# Side-chain swaps in a minibinder against a Rap1a immunity protein domain

The target is a Rap1a immunity protein domain-containing protein from Erythrobacteraceae.

Target sequence: MYRHILGGIAALTFATSAQAGPADVNAQAFYVDAVELVDKGMGALFDKRTKPRMAQLKAAGQLAREENEAGKAKGKPVYCVSEAERKKGLDAKSAVRILGALPESDRRKMTLAQAWRAALIREYPCR

Starting binder sequence: MEEEEEEALEREMDALVARYRRFMRRIRRGEAGESPEERRREGAEIARELNRVLKEWFALFVG

The two are predicted to dock like this:
């Protein structure tokens, strides 16, 4: 595990590594690939972009969930998912749709972490 | 706890992807003994399981 076995090799913790996590990829670059992969359906399973892009969205989702759970503990959630929405779930097409609802100019300026958070706020506003 | 569910779903996803790749290799090789209907049925079963696992996986990241 990098956190536990390679932390001592400081030369591998580049100055840019503070922003180099999977969720730090450009949101528009992610979105373009995600649209193409969803359009492939089961063919996406043979596309080499699928695993990295899923890992990137996983990381962005984890960050957003952690922030929202911390916010809920203080009575200040960032976004609000109803029980009905939670049971309905989210599939790949819906994930691409809600990310796509952001203006392209915003996705070009944002990391995936930032864009996913913004997309969740837009789709699941707190009342 | 959610990290454990996440990892289990990812392992299940990996297994289904591997099964689908083996299935597609058999089709491309034209191996005897399977009717077109049997191939469609198996493909549909794998796709249904992948869709279920993917929906469960995505739900973990909405919150």

All structures and outcomes here are computed predictions, and none has been tested by experiment.

## Around target K58 and R65

Round 1. Would you expect W57Y to loosen this binder's hold on the target?

Prediction: No, the modelled hold is about the same. W57, on the binder's second helix, rests against target M54 and K58. The smaller tyrosine ring reaches only M54, at no evident cost here. The starting design remains the parent sequence, the best so far and the base for the next swap.

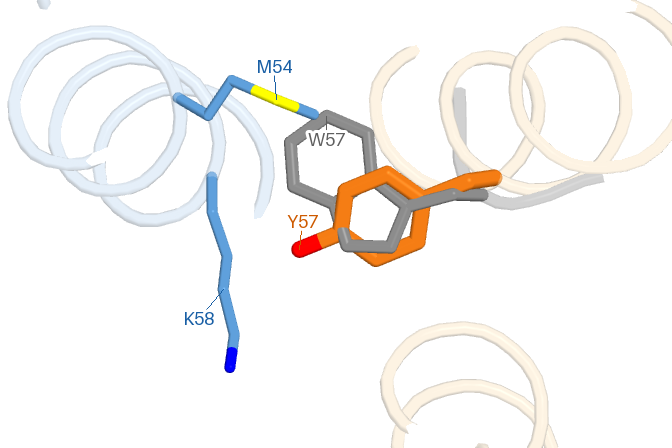
W57Y beside target M54 and K58, with the old side chain gray, the new one orange and target residues blue. These views use one predicted model apiece and draw its polar contacts as dashes; some don't hold up in repeat predictions, and the text doesn't count them.

Round 2. How does E6W stack up against the parent sequence on binding?

Prediction: Far ahead of it. On the binder's first helix, E6 forms a salt bridge with target K58 and a hydrogen bond to Q62. Tryptophan gives up both bonds and lies against those residues, while binder F61 trades target Q62 for L57 and W116. Burying more nonpolar surface may outweigh the lost polar bonds. E6W is carried forward.

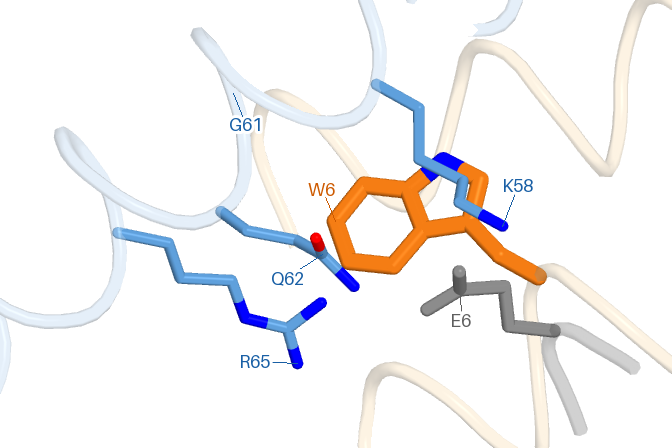
E6W with target K58, G61, Q62 and R65.

Round 3. Is W57G harmful or helpful?

Prediction: Very harmful, apparently. The binder can no longer be placed reliably on the target. Glycine removes the ring that covers target M54 and K58, and it also tends to destabilize helices, so either effect could be responsible. W57 stays.

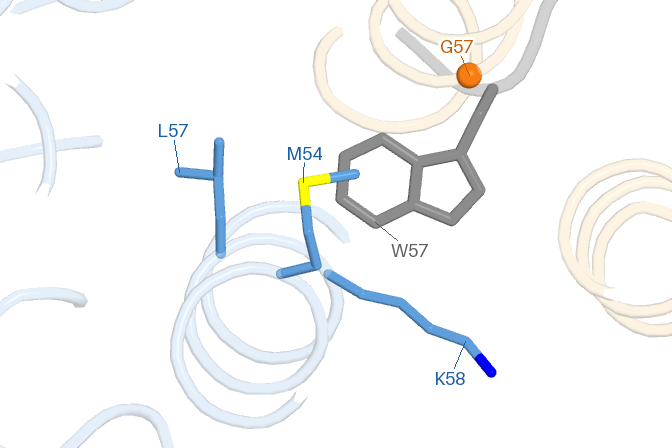
W57G with target M54, L57 and K58.

Round 4. Is there any binding benefit from L60Y?

Prediction: No real benefit, and no harm. Binder position 60, near the end of the second helix, hydrogen-bonds to target R65 through its backbone, which tyrosine does just as leucine does. The first helix picks up contacts with target L45 and F46, but the result is level and the swap is dropped.

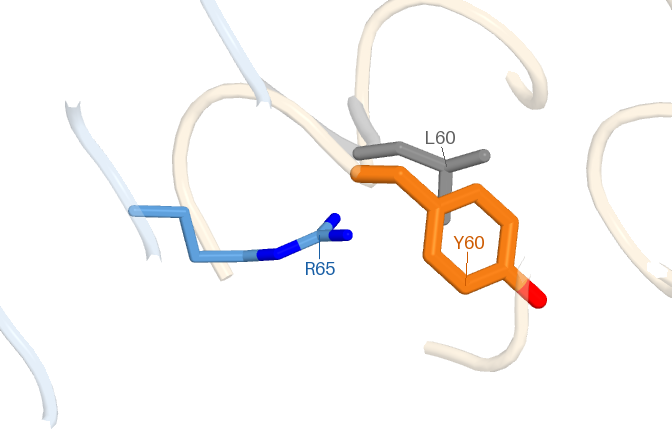
L60Y next to target R65.

Round 5. How does W6L alter the interaction between binder and target?

Prediction: The computed interaction is enhanced. Leucine only grazes target K58 and Q62, where tryptophan lies against them, so local contacts do not explain the gain. Further along the helix, binder Y20 and R21 engage target L45, and binder M24 meets target F46. The helix may sit better, although the same contacts appear in round 4 without benefit. L6 joins the parent sequence.

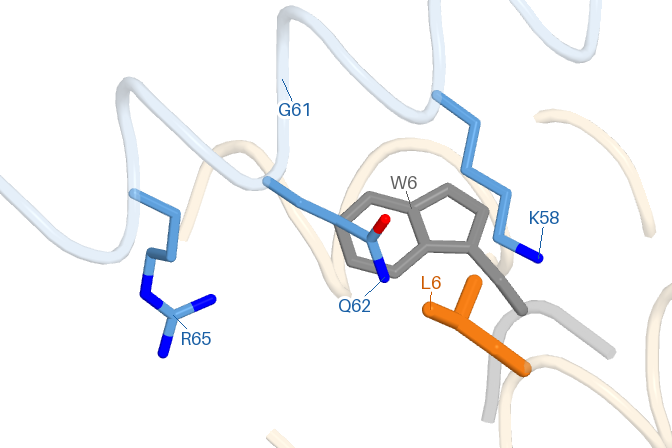
W6L with target K58, G61, Q62 and R65.

## The second helix and its neighbours

Round 6. Is F58L+V62I+G63S a gain-of-affinity combination?

Prediction: No, expected affinity is about unchanged. At binder position 58, leucine keeps the phenylalanine's contacts with target L90, D91, A92 and A95 but falls short of L57. Binder I62 leans on target L90 and Y124, in place of valine's backbone bond to Y79. Binder S63 loses glycine's backbone bond to target R86 and only skims the surface. Gains and losses may cancel, and none of the swaps is kept.

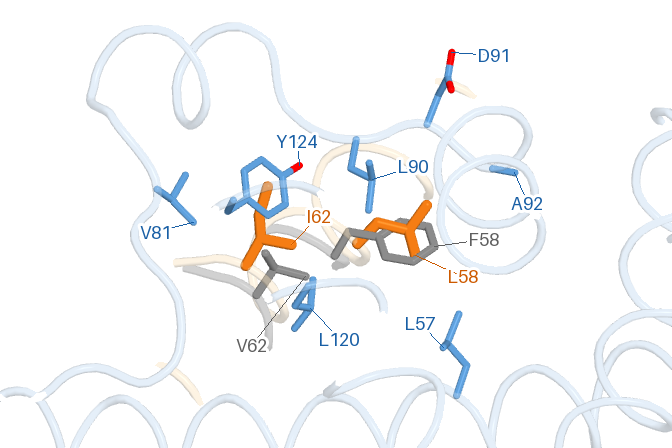
F58L and V62I among target L57, V81, L90, D91, A92 and Y124.

Round 7. Would you expect L60F to loosen the binder's hold?

Prediction: Yes, the modelled hold loosens. The backbone bond to target R65 survives, and binder V62 even gains contact with target V81 and Y124, so the contacts leave the loss unexplained. The parent sequence keeps L60.

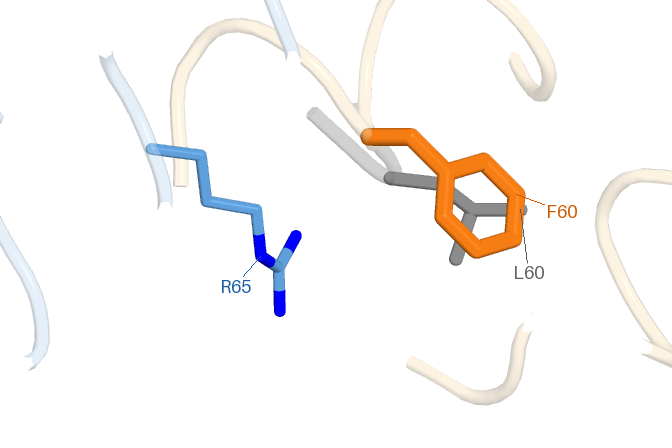
L60F next to target R65.

Round 8. How does W57Y stack up against the parent sequence now that it carries L6?

Prediction: Far behind it on computed binding. As in round 1, tyrosine keeps target M54 and lets go of K58. This time binder E3 also loses its bonds to target K58 and Q62, and binder E10 no longer lies against K58. The two parents differ only at position 6, which suggests that E6, with its own grip on K58, makes up for the smaller ring in a way L6 cannot. W57 is retained.

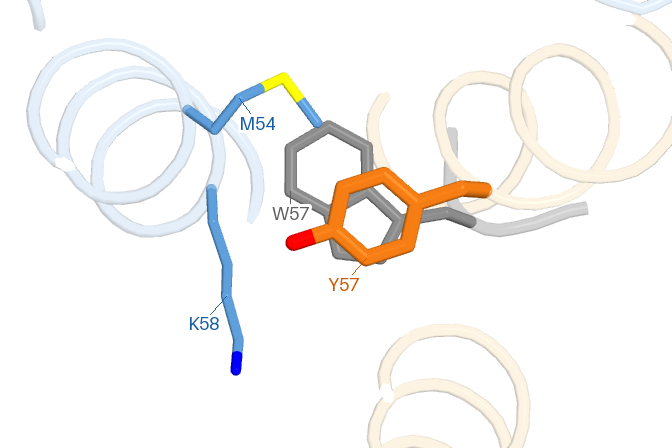
W57Y with target M54 and K58.

Round 9. Is Y20G+K55R+L60I harmful or helpful?

Prediction: Apparently very harmful. Binder Y20, on the first helix, covers the hydrophobic target residues M42, L45 and F46, a patch glycine hardly reaches. Binder K55 simply rests on target D91, whereas arginine adds a salt bridge to it, contact with L90 and a bond to the K88 backbone. Binder I60 keeps the backbone bond to target R65. Losing the Y20 ring is the likeliest cause, though it is not tested alone. The set is discarded.

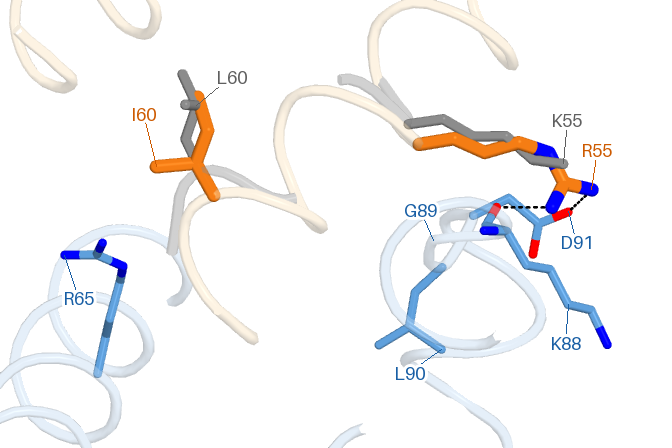
K55R and L60I with target R65, K88, G89, L90 and D91.

Round 10. Does I46Y+A47F+W57L bring any binding benefit?

Prediction: None. It is a large predicted liability, and no dependable bound arrangement emerges. In the parent sequence, binder A47 sits against target M42 and binder I46 just brushes it, so two aromatic rings might crowd that spot. Leucine at 57 also offers target M54 and K58 less surface than tryptophan. These effects cannot be separated, and the parent sequence stands.

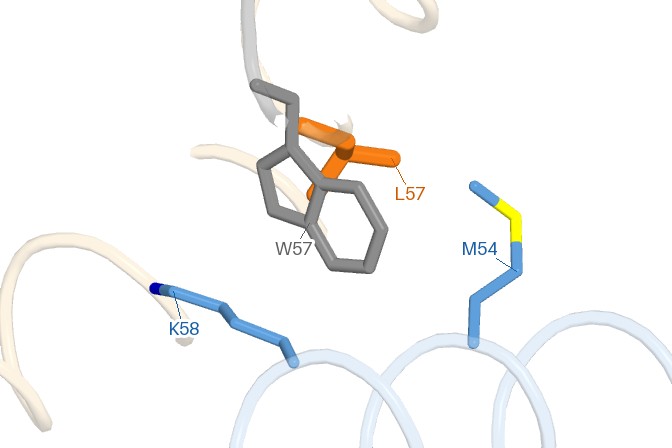
W57L with target M54 and K58.

Round 11. What does Y20R+I46V+F61R do to the interaction?

Prediction: The computed interaction is greatly diminished, and the binder's placement becomes uncertain. Binder Y20 normally covers the target patch around L45, while binder F61 lies over target K58, G61 and Q62. Arginine puts a positive charge at both sites, in the second case near the target's own positive K58 and R65. That seems more disruptive than shortening binder I46, but no single swap can be blamed. None is kept.

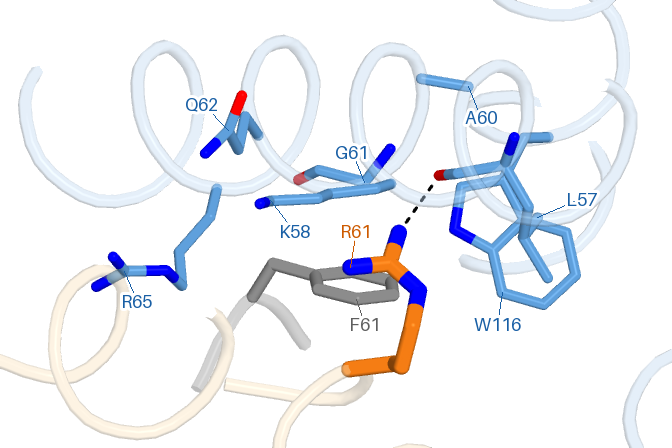
F61R with target L57, K58, G61, Q62, R65 and W116.

## The first helix and the surface around target M54

Round 12. Is M13F a gain-of-affinity swap?

Prediction: Yes, expected affinity improves. Binder M13 touches only target M54, whereas phenylalanine also reaches L45 and K51. The broad, rigid ring plausibly fills the space between two hydrophobic side chains and the nonpolar stem of the lysine. M13F enters the parent sequence.

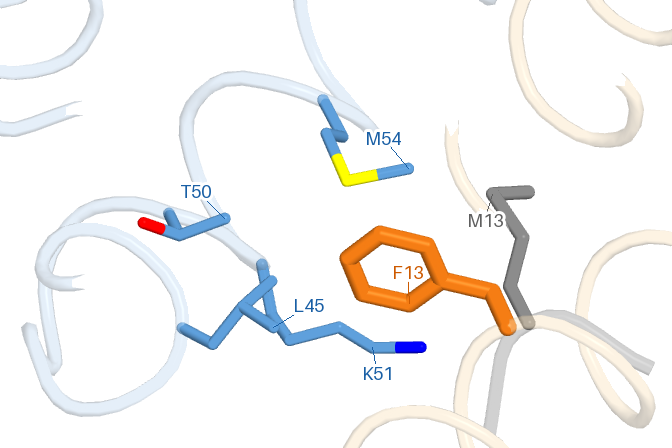
M13F among target L45, T50, K51 and M54.

Round 13. Would you expect L9F to loosen the hold on the target?

Prediction: Yes, the modelled hold loosens sharply. Neither leucine nor phenylalanine at binder position 9 makes lasting contact with the target. However, binder E3 loses its hydrogen bond to target Q62, and binder F13 slips off target K51. The effect is presumably indirect, perhaps because the bulkier ring shifts how the binder's helices fit together. L9 stays.

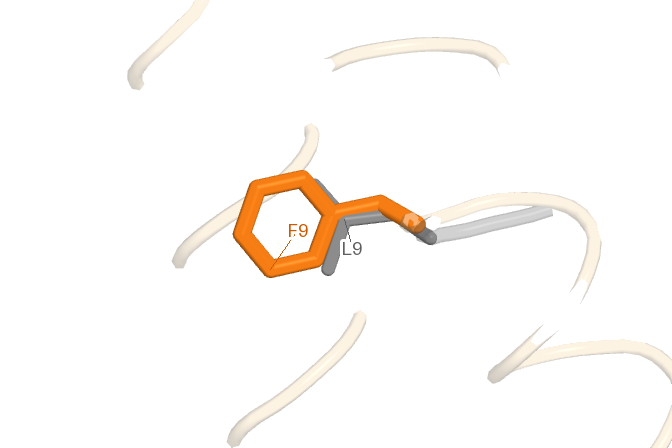
L9F, with no target residue near enough to be drawn.

Round 14. How does V17T+W57A+F61V compare with the parent sequence on binding?

Prediction: It falls far behind. Binder T17 touches target L45 just as valine does. Alanine at 57, though, loses target M54 and K58, and valine at 61 keeps target G61 while losing K58 and Q62. Removing two large rings is the probable cause, in keeping with the damage from W57G alone. The swaps are dropped.

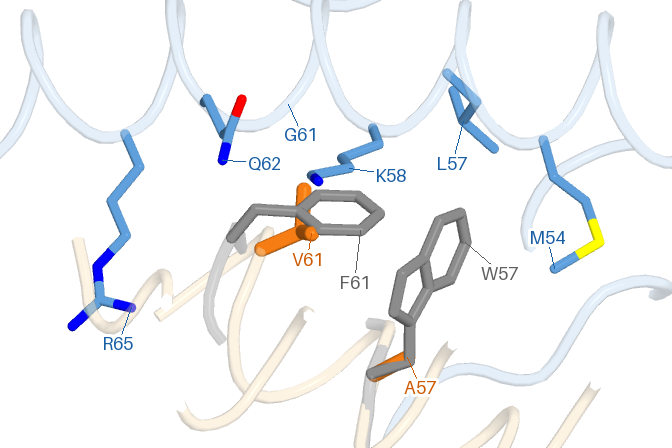
F61V and W57A with target M54, L57, K58, G61, Q62 and R65.

## Toward target D91 and Y79

Round 15. Is V17T+N51H+L60G harmful or helpful?

Prediction: Helpful, apparently. Binder N51 scarcely reaches D91, in a target loop, whereas histidine hydrogen-bonds to it. Binder T17 preserves the contact with target L45, and binder G60 preserves the bond to target R65, which needs no side chain. Meanwhile binder E2 loses its salt bridge to R65, and binder K55 leaves D91. The histidine bond is an appealing explanation, but no variant isolates it. All three swaps are carried forward.

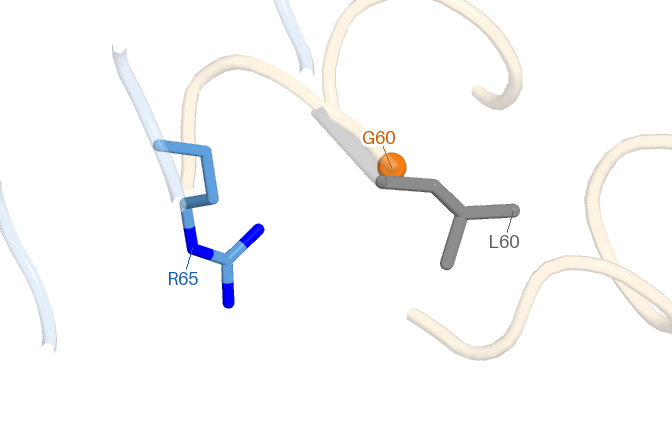
L60G next to target R65.

Round 16. Any binding benefit from F58L on its own?

Prediction: Neither benefit nor harm to speak of. Leucine keeps target D91 and A95 but gives up the ring's contacts with L57, L90 and A92, while binder K55 gains target G89. As round 6 also suggests, a smaller hydrophobic side chain seems sufficient here despite touching less. F58 remains.

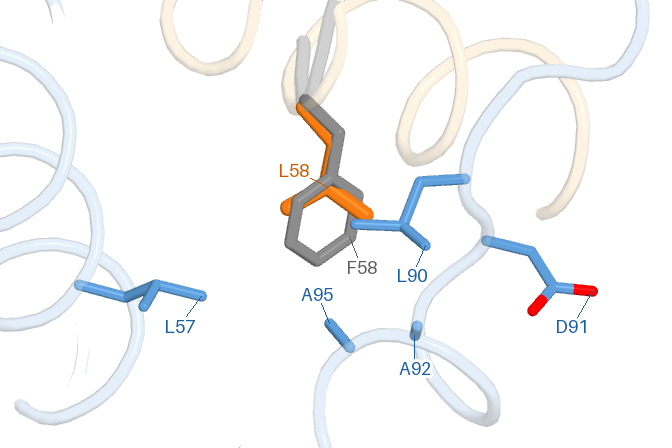
F58L with target L57, L90, D91, A92 and A95.

Round 17. How does V62I alter the interaction?

Prediction: It leaves the computed interaction essentially unaltered. Isoleucine keeps valine's backbone hydrogen bond to target Y79 and adds contact with target L90 and W116. The extra packing brings no clear gain, for reasons the contacts do not reveal, and V62 stays.

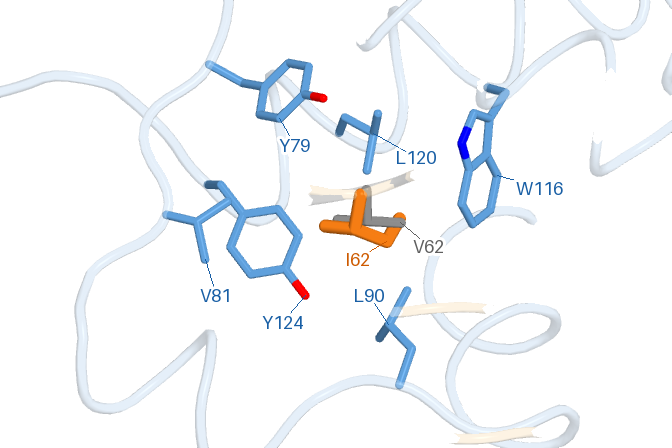
V62I with target Y79, V81, L90, W116, L120 and Y124.

## The whole interface

The best design carries E6L+M13F+V17T+N51H+L60G relative to the start, and is predicted to bind far better.

Final binder sequence: MEEEELEALEREFDALTARYRRFMRRIRRGEAGESPEERRREGAEIARELHRVLKEWFAGFVG

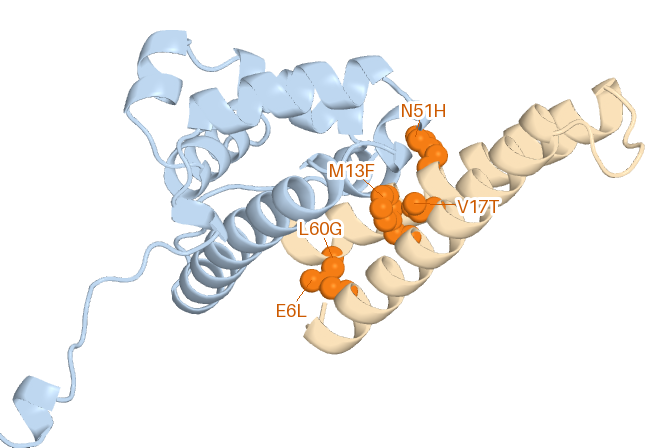
The final complex, with the target pale blue, the binder pale orange and the side chains that differ from the start as orange spheres.

What does this target want from a binder?

The predictions favor large rings along the target's helical surface: binder W57 on target M54 and K58, F61 over target G61 and its neighbours, F13 between target L45 and M54, and Y20 on target M42, L45 and F46. Single swaps support W57 and F13, while the case for Y20 and F61 rests on combined swaps. At binder position 6, leucine is favored over tryptophan, and both over glutamate. Position 58 accepts phenylalanine or leucine, and position 62 valine or isoleucine.

Around this core, the favored design pairs acidic binder E3 and E10 with target K58, and binder D14 with target K51. It also offers H51 to target D91, a swap favored as a group with T17 and G60. Binder position 60 bonds through its backbone and gains nothing from a ring.

The predictions argue against shrinking W57, especially alongside L6, and against combinations that replace Y20 or F61 with small or charged residues. They also disfavor phenylalanine at binder position 60, and at position 9 even though it makes no lasting contact with the target.